Side-chain substitutions in a nanobody designed against dihydroneopterin aldolase

The target is 7,8-dihydroneopterin aldolase from Bacteroidota: MLTVHLEDLVFHAHHGVYSGESAVGNSFQVSLSVSYDEENIKLNDLQNVINYEELYNIVKKRMAIPMPLLEEVAESIIRKIRHEYAKIKKVSITILKLNAPIEGIHGKVGITLTKKFD

The starting nanobody, numbered sequentially rather than by an antibody scheme, is: EVQLLESGGGLVQPGGSLRLSCAASGRTFSTYSMAWFRQAPGKERELVSEINTYGSTFYADSVKGRFTISRDNSKNTLYLQMNSLKPEDTAVYYCNAENFRDDDFLDYWGQGTLVTVSS

Computed backbone of the complex, before any changes:
């Protein structure tokens, strides 16, 4: 099983439902792991390797589309990755809001969504 | 640059059908993942359907079984066949093209075509 990692990517984006949050935006930290069976990869065909730059571009585009729930953003990213790469066995994405405008919270808050495919 | 032009929108009664077209000009159409989005008044733009460069398709749950996406690379045209239309399908429909595998990752949007489903 080969896993491609994108760790601690930072984006400025406009996700959320709170007043002012969607207008001003916030900083989000995204970590992604994509796993597939390396036995299906021909050693002399680099096009069969999932490229982390392509994964980054998928994340970047989906993070630029405002959504009220981080779960919706995460599902959108996983769906696109699965749509483009049929050989994937597992995808896990973590999206954290870095400076949540919630009284008493001084850390990161967010979600992780994990999907497995047969 | 890719320019996208939607057509085929209009007024239709509930249960009716429409076929949307999106003509692409400019760069090679066959290298783009194509999608239809829609935006109803007062709502955010939402994904309706997607077709990648290999012909694999995706449909939002709200349209699955009623809408069919297709592409004709020889005519540089994307289609959306919309059957069994409901008032909830009323929106401006946008064509979208992207190629995330290129160093110049850019996406393109059309101007939109209005679909109104009303008796």
């Amino acid at each position: 099983m080969l896993t491609v990692h994108l760790e601690d990517l930072v984006f400025h984006a406009h996700h959320g439902v709170y007043s002012g949050e969607s207008a001003v935006g916030n900083s989000f930290q995204v970590s992604l792991s994509v796993s597939y069976d390396e036995e299906n990869i021909k050693l002399n065909d680099l096009q069969n390797v999932i490229n982390y730059e392509e994964l980054y571009n998928i994340v970047k585009k989906r993070m630029a589309i405002p959504m009220p729930l981080l779960e919706e953003v995460a599902e959108s990213i996983i769906r696109k990755i699965r749509h483009e790469y049929a050989k994937i066995k597992k995808v896990s994405i973590t999206i954290l809001k870095l400076n949540a405008p919630i009284e008493g919270i001084h850390g990161k808050v967010g979600i992780t969504l994990t999907k497995k495919f047969d | 640059e890719v320019q996208l032009l939607e057509s085929g929108g209009g007024l239709v009664q509930p249960g009716g059908s429409l076929r949307l077209s999106c003509a692409a000009s400019g760069r090679t159409f066959s290298t783009y993942s194509m999608a239809w989005f829609r935006q109803a008044p007062g709502k955010e733009r939402e994904l309706v359907s997607e077709i990648n460069t290999y012909g694999s398709t995706f449909y939002a749950d709200s349209v699955k079984g009623r809408f069919t996406i297709s592409r004709d690379n020889s005519k540089n045209t994307l289609y959306l066949q919309m059957n069994s239309l409901k008032p909830e399908d009323t929106a401006v429909y946008y064509c979208n093209a992207e190629n995330f595998r290129d160093d110049d990752f850019l996406d393109y949007w059309g101007q939109g075509t209005l679909v109104t489903v009303s008796s």

All structures and outcomes described here are computed, and none has been measured.

Trial 1 makes Phe100Gly in CDR3 of the starting nanobody. This design serves as the reference but has no reliable pose, so the phenylalanine has no assignable contacts. Predicted affinity falls. The variant's pose is also uncertain, leaving the loss without a structural explanation.

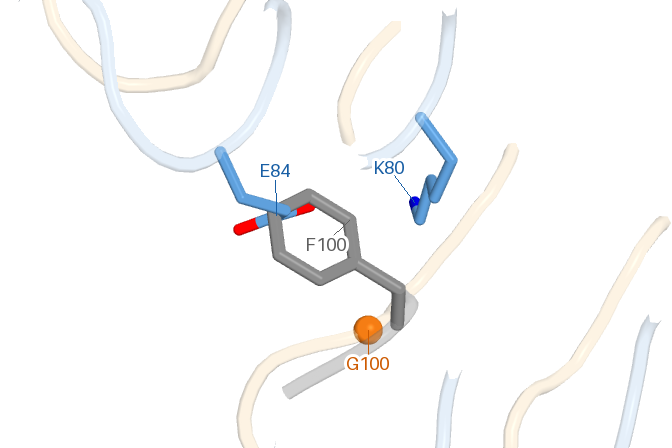
Phe100Gly near target Lys80 and Glu84, with the old binder overlaid on the new pose, the old side chain gray, the new orange and target residues blue. Throughout, dashed lines are the polar contacts of just the one model drawn; a bond that most other predictions lack is treated as absent in the text.

Trial 2 tests Asn52Arg in CDR2, where the asparagine's partners are likewise unknown. The substitution is predicted to be deleterious. The long, positive side chain brings no dependable binding mode.

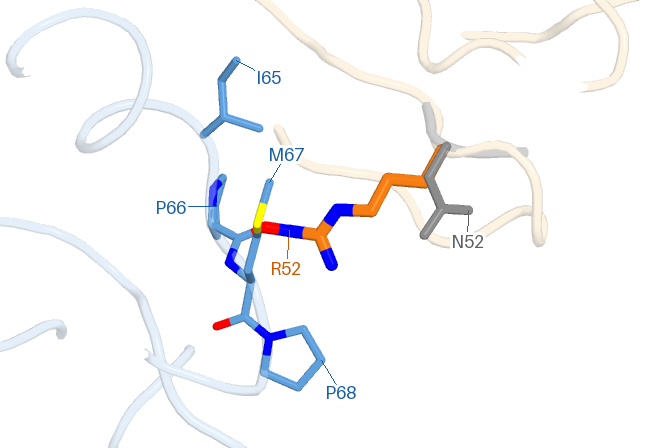
Asn52Arg near target Ile65, Pro66, Met67 and Pro68, with the old binder overlaid on the new pose.

In trial 3, Ser56Gly removes a CDR2 side chain with no established contacts. The variant is expected to be a weaker binder. Glycine may loosen the loop, but the pose remains unresolved.

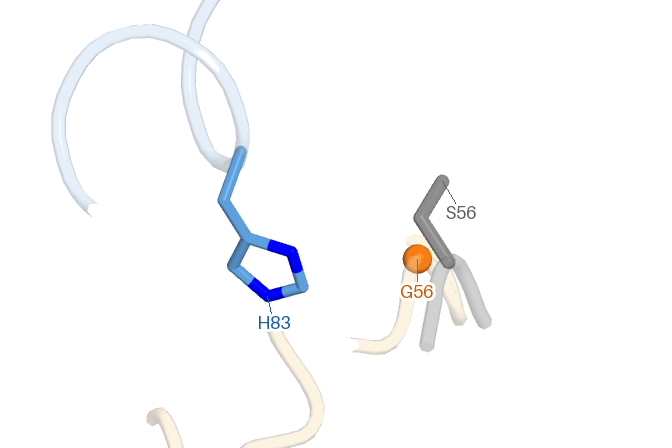
Ser56Gly near target His83.

Trial 4 lengthens the same serine with Ser56Gln. Predicted affinity falls. Neither removing nor extending this side chain settles the nanobody on the target.

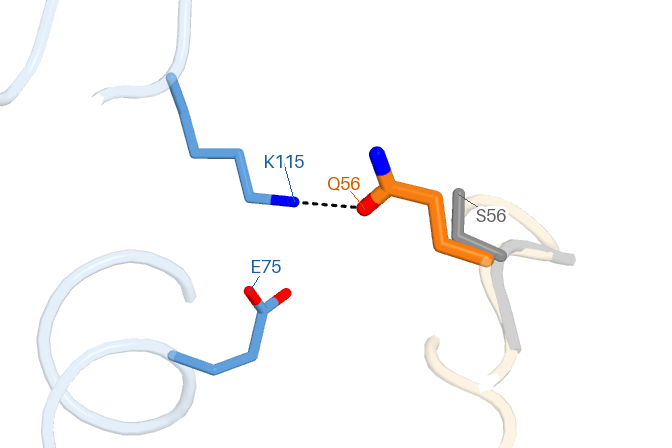
Ser56Gln near target Glu75 and Lys115, with the old binder overlaid on the new pose.

Trial 5, Tyr32Phe, takes the hydroxyl from a CDR1 tyrosine whose partners are unknown. Predicted affinity rises, and the variant becomes the reference. The complex now has a defined pose, yet Phe32 makes no persistent contact with the target. The benefit may be indirect, perhaps through the arrangement of the loops.

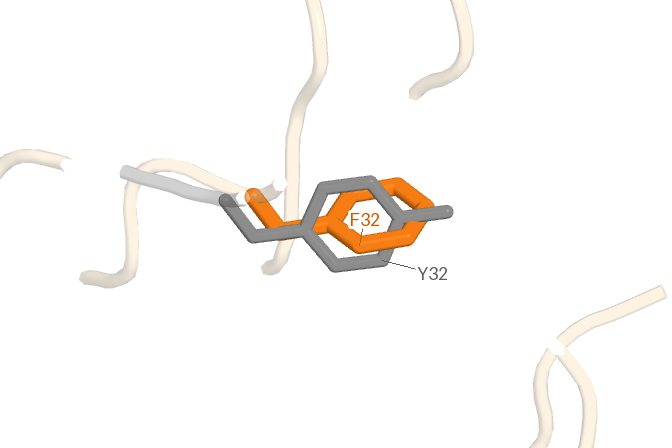
Tyr32Phe, with no target residue close enough to draw.

Trial 6 combines Asn52Tyr/Ser56Tyr. In the reference, Asn52 rests against target His83 and Ser56 grazes it. The pair is predicted to be strongly deleterious. The pose becomes uncertain, possibly because the rings crowd the histidine, though neither tyrosine can be blamed individually.

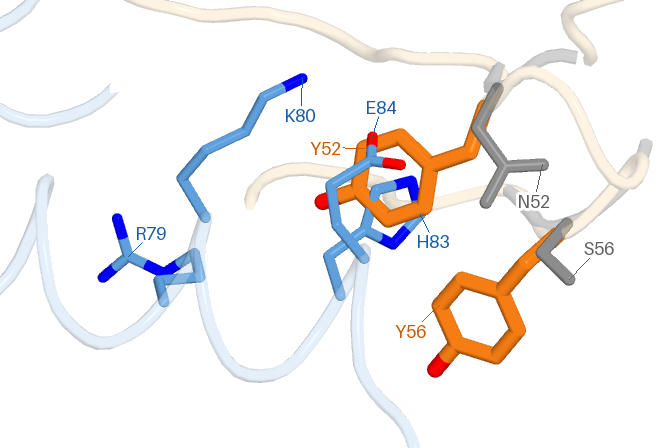
Asn52Tyr/Ser56Tyr overlaid on the earlier pose, near target Arg79, Lys80, His83 and Glu84.

Trial 7 makes Glu50Asp in CDR2. The glutamate forms salt bridges with target Arg62 and Lys80, lies against Lys80 and His83, and sits near the similarly charged Glu84. The variant is expected to be a weaker binder. No reliable pose remains. Aspartate keeps the charge but is one methylene shorter, which suggests that reach matters for these salt bridges.

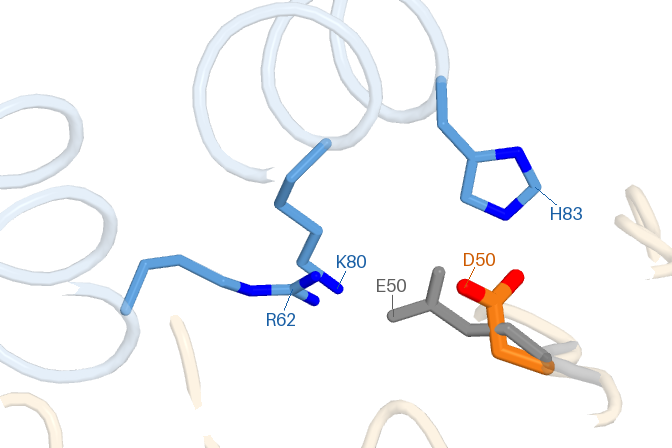
Glu50Asp overlaid on the earlier pose, near target Arg62, Lys80 and His83.

In trial 8, Glu50Val/Asn52His replaces the same salt-bridging glutamate and the asparagine beside target His83. Predicted affinity falls sharply. The model no longer places the nanobody with confidence. Valine cannot pair with the target's positive charges, a plausible cause, but the new histidine may also contribute.

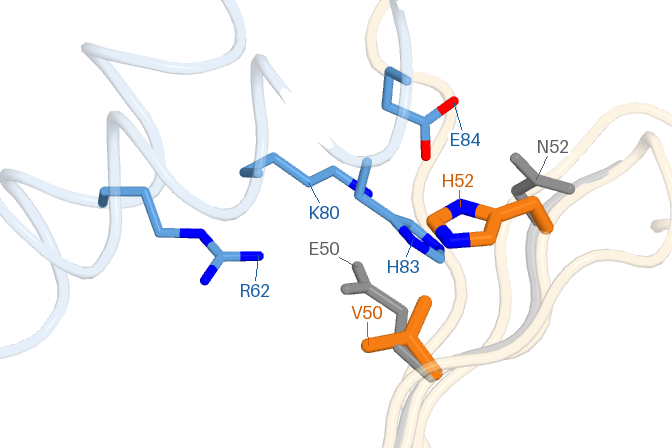
Glu50Val/Asn52His overlaid on the earlier pose, near target Arg62, Lys80, His83 and Glu84.

Trial 9 turns to CDR3 with Phe105Thr. The ring lies against Asn57 and Lys61 on a target helix. A much weaker binder is predicted, and its pose is undefined. A small, polar threonine probably cannot cover the lysine's hydrocarbon stem as a ring can.

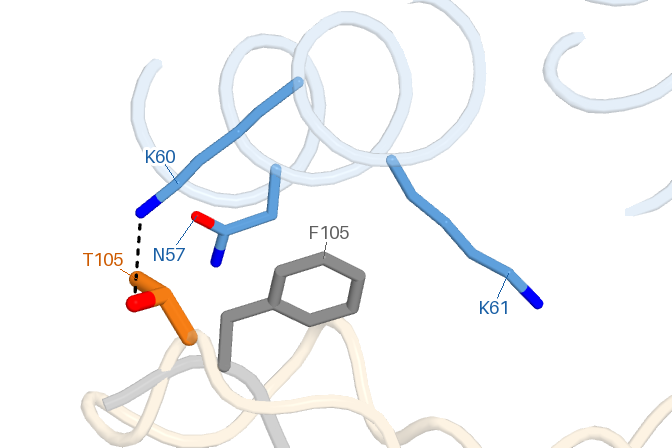
Phe105Thr near target Asn57, Lys60 and Lys61.

Trial 10, Asp107Thr, changes a CDR3 residue that touches target Lys61 and forms a salt bridge with it. The substitution is predicted to be highly deleterious. The binding mode becomes uncertain. Threonine is similar in size but neutral, pointing to lost charge pairing as the likely cause.

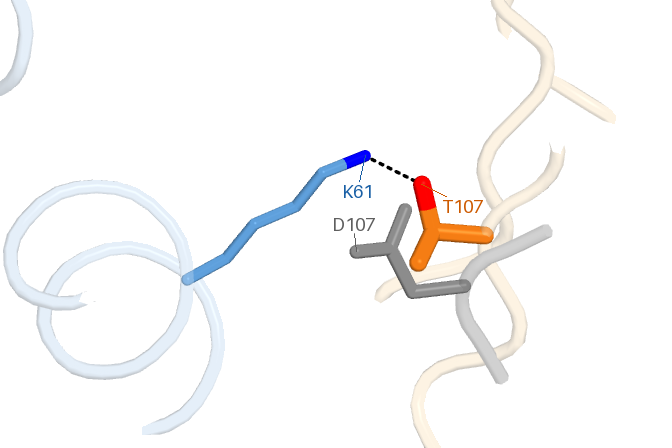
Asp107Thr near target Lys61.

Trial 11 makes Phe100Leu. The phenylalanine nestles among target Glu54, Ile58, Lys80, Glu84 and Tyr85, while its backbone hydrogen-bonds to Asn57. Predicted affinity falls steeply, and no dependable pose survives. Since leucine is also hydrophobic, the site appears to need the size and flat shape of the ring, consistent with the earlier glycine result.

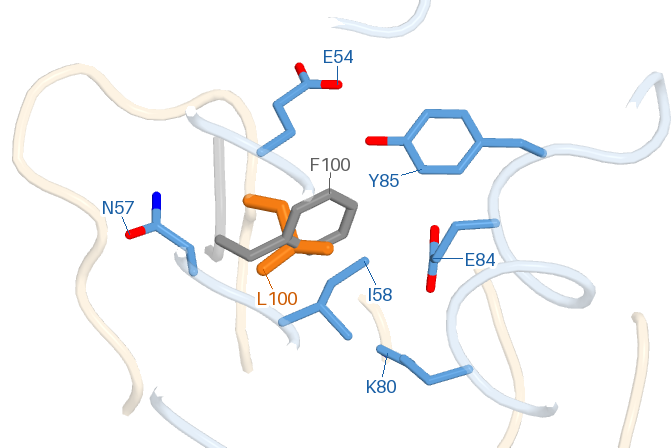
Phe100Leu near target Glu54, Asn57, Ile58, Lys80, Glu84 and Tyr85.

Trial 12 tests Arg101Tyr in CDR3. The arginine lies along target Glu54 and forms salt bridges with Glu54 and Glu84. The variant is expected to be a far weaker binder. Its placement is unresolved. Tyrosine offers bulk and a hydrogen-bond donor, but lacks the positive charge these glutamates probably favor.

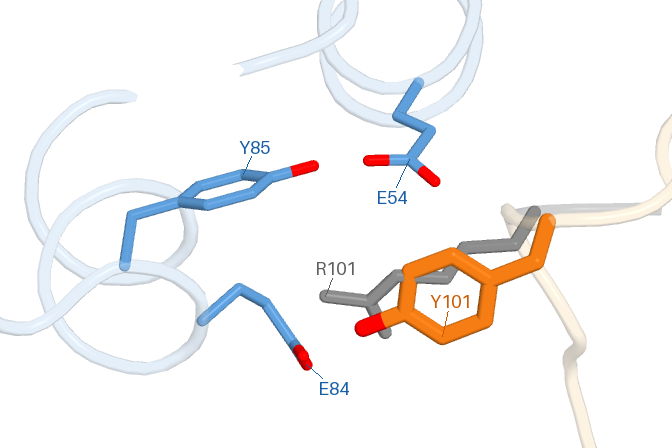
Arg101Tyr near target Glu54, Glu84 and Tyr85.

Trial 13 introduces Phe58Asp in CDR2, where the ring leans on target Arg79. The substitution is predicted to be beneficial and joins Phe32 in the reference. Asp58 forms a salt bridge with Arg79, and the backbone of nanobody Tyr59 gains a hydrogen bond to the same arginine. Nanobody Ser33 loses its hydrogen bond to target Lys80. An arginine can pair with a ring or a carboxylate, and this one seems better served by the opposite charge.

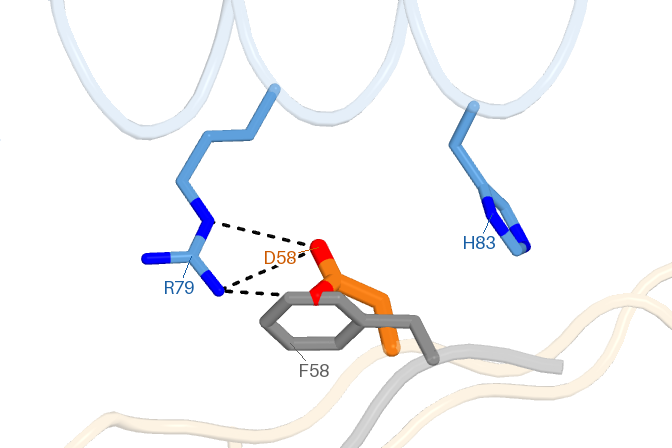
Phe58Asp near target Arg79 and His83.

Trial 14 pairs Asp102Ser/Asp103Glu in CDR3. Asp102 only brushes target Asn57, and Asp103 has no lasting contact. The pair is predicted to be neutral, and the reference is retained. Ser102 still brushes Asn57 and Glu103 stays unengaged, so this stretch probably contributes little directly.

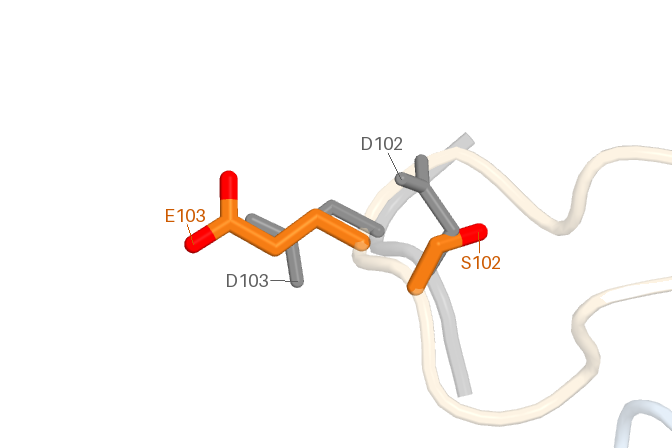
Asp102Ser/Asp103Glu, with no target residue close enough to draw.

In trial 15, Ser33Val alters a CDR1 residue in marginal contact with target Lys80 and Glu84. Predicted affinity falls substantially. Valine touches the same residues just as lightly, so the contacts do not explain the loss. A branched, nonpolar group may be poorly suited to these charged neighbors.

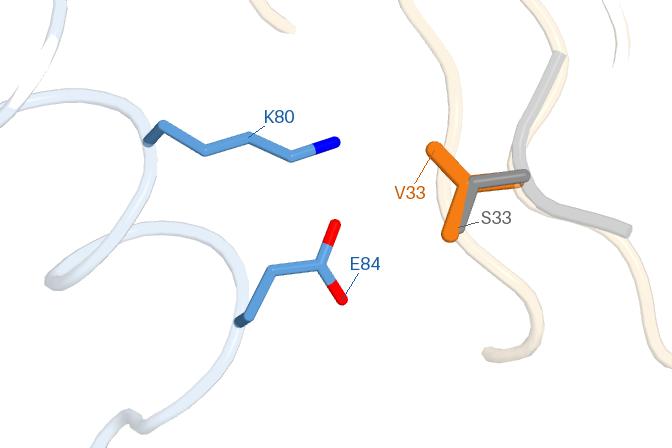
Ser33Val near target Lys80 and Glu84.

Trial 16, Phe105Gly, removes the ring that covers target Asn57 and Lys61. The change is predicted to be strongly deleterious. Gly105 scarcely reaches Lys61, and nanobody framework residue Glu44 loses contact with target Pro66, although nanobody Ser33 regains its hydrogen bond to target Lys80. Together with the threonine variant, this suggests that position 105 needs a broad packing surface.

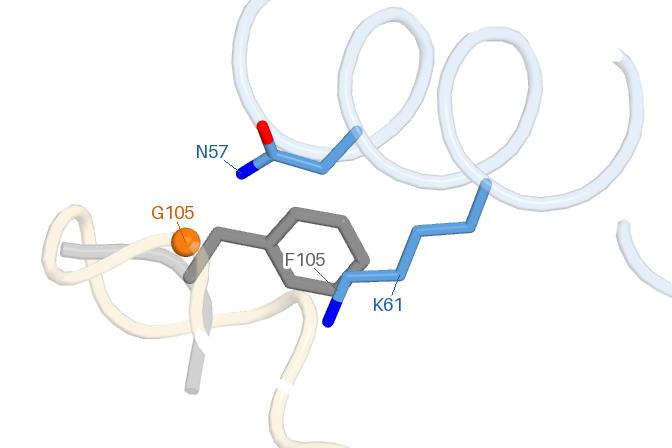
Phe105Gly near target Asn57 and Lys61.

Trial 17 makes Arg101Gln, replacing the partner of target Glu54 and Glu84. A much weaker binder is expected, with no well-defined pose. Glutamine and tyrosine differ in shape, but both can donate hydrogen bonds and both are neutral, which supports a need for positive charge.

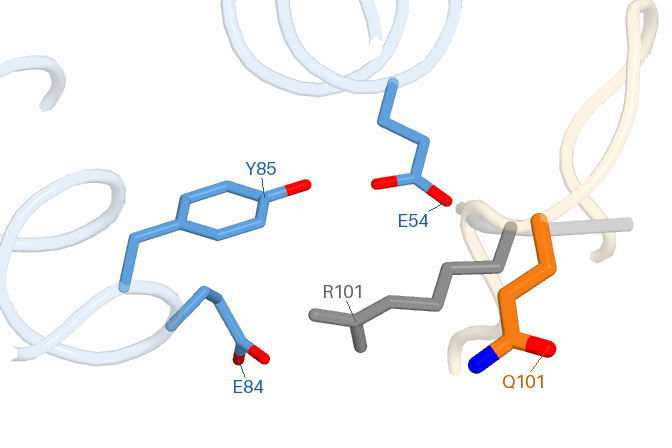
Arg101Gln near target Glu54, Glu84 and Tyr85.

Trial 18 combines Thr53Ile/Ser56Thr in CDR2. Thr53 has no persistent target contact, while Ser56 now makes a backbone hydrogen bond to target His83. Predicted affinity rises, and both substitutions enter the reference. Ile53 remains unengaged, and Thr56 packs against His83 in place of the hydrogen bond. Nanobody Glu98 also comes near target Glu84, a like charge. Threonine's extra methyl may improve the fit, but an indirect effect of isoleucine cannot be excluded.

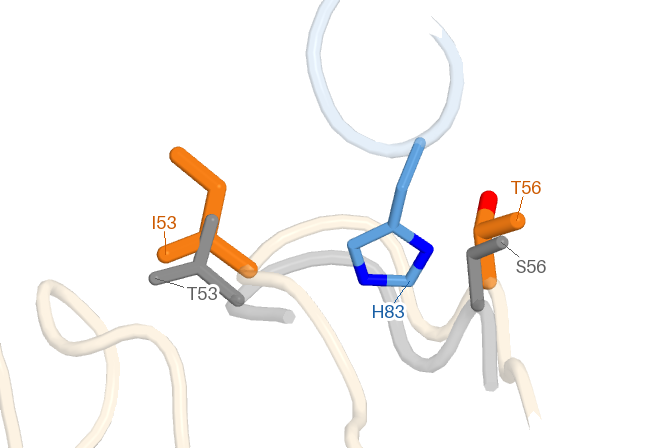
Thr53Ile/Ser56Thr near target His83.

The best design carries Tyr32Phe/Thr53Ile/Ser56Thr/Phe58Asp. It is expected to be a much stronger binder than the starting nanobody, although its modelled interface is only moderately confident. Its sequence is: EVQLLESGGGLVQPGGSLRLSCAASGRTFSTFSMAWFRQAPGKERELVSEINIYGTTDYADSVKGRFTISRDNSKNTLYLQMNSLKPEDTAVYYCNAENFRDDDFLDYWGQGTLVTVSS

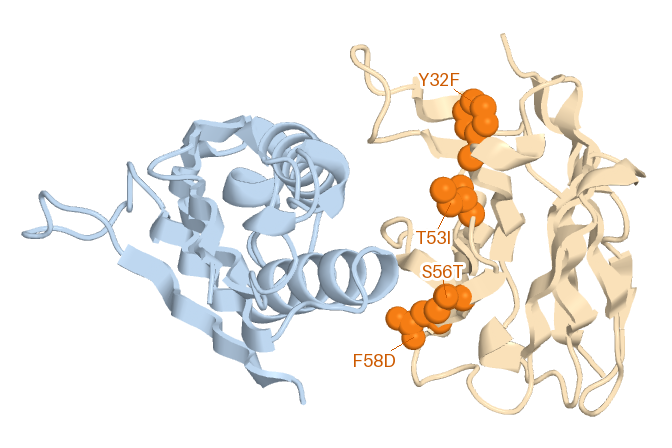
The final complex, with the target pale blue, the nanobody pale orange and side chains that differ from the start as orange spheres.

On this largely helical, highly charged surface, the predictions favor aromatic packing surrounded by matched charges. The nanobody's Phe100 fills the site lined by target Glu54, Ile58, Glu84 and Tyr85, and its Phe105 covers target Asn57 and Lys61. Position 101 favors a positive side chain, which pairs with target Glu54 in the final model. The target's basic residues call for acids: nanobody Glu50 for Arg62 and Lys80, Asp107 for Lys61, and Asp58 for Arg79. Nanobody Glu98 and Asp61 add salt bridges, and its framework residues Phe37 and Glu44 rest on target Ile65 and Pro66, but none of these positions is tested.

Compact polar side chains appear to suit nanobody positions 52 and 56, beside target His83, and position 33, where serine hydrogen-bonds to target Glu84 in the final model. Phenylalanine is preferred to tyrosine at nanobody position 32 despite making no steady contact. The predictions argue against shrinking the rings at 100 and 105, neutralizing 101 or 107, shortening Glu50, placing valine at 33, or putting bulky rings at both 52 and 56.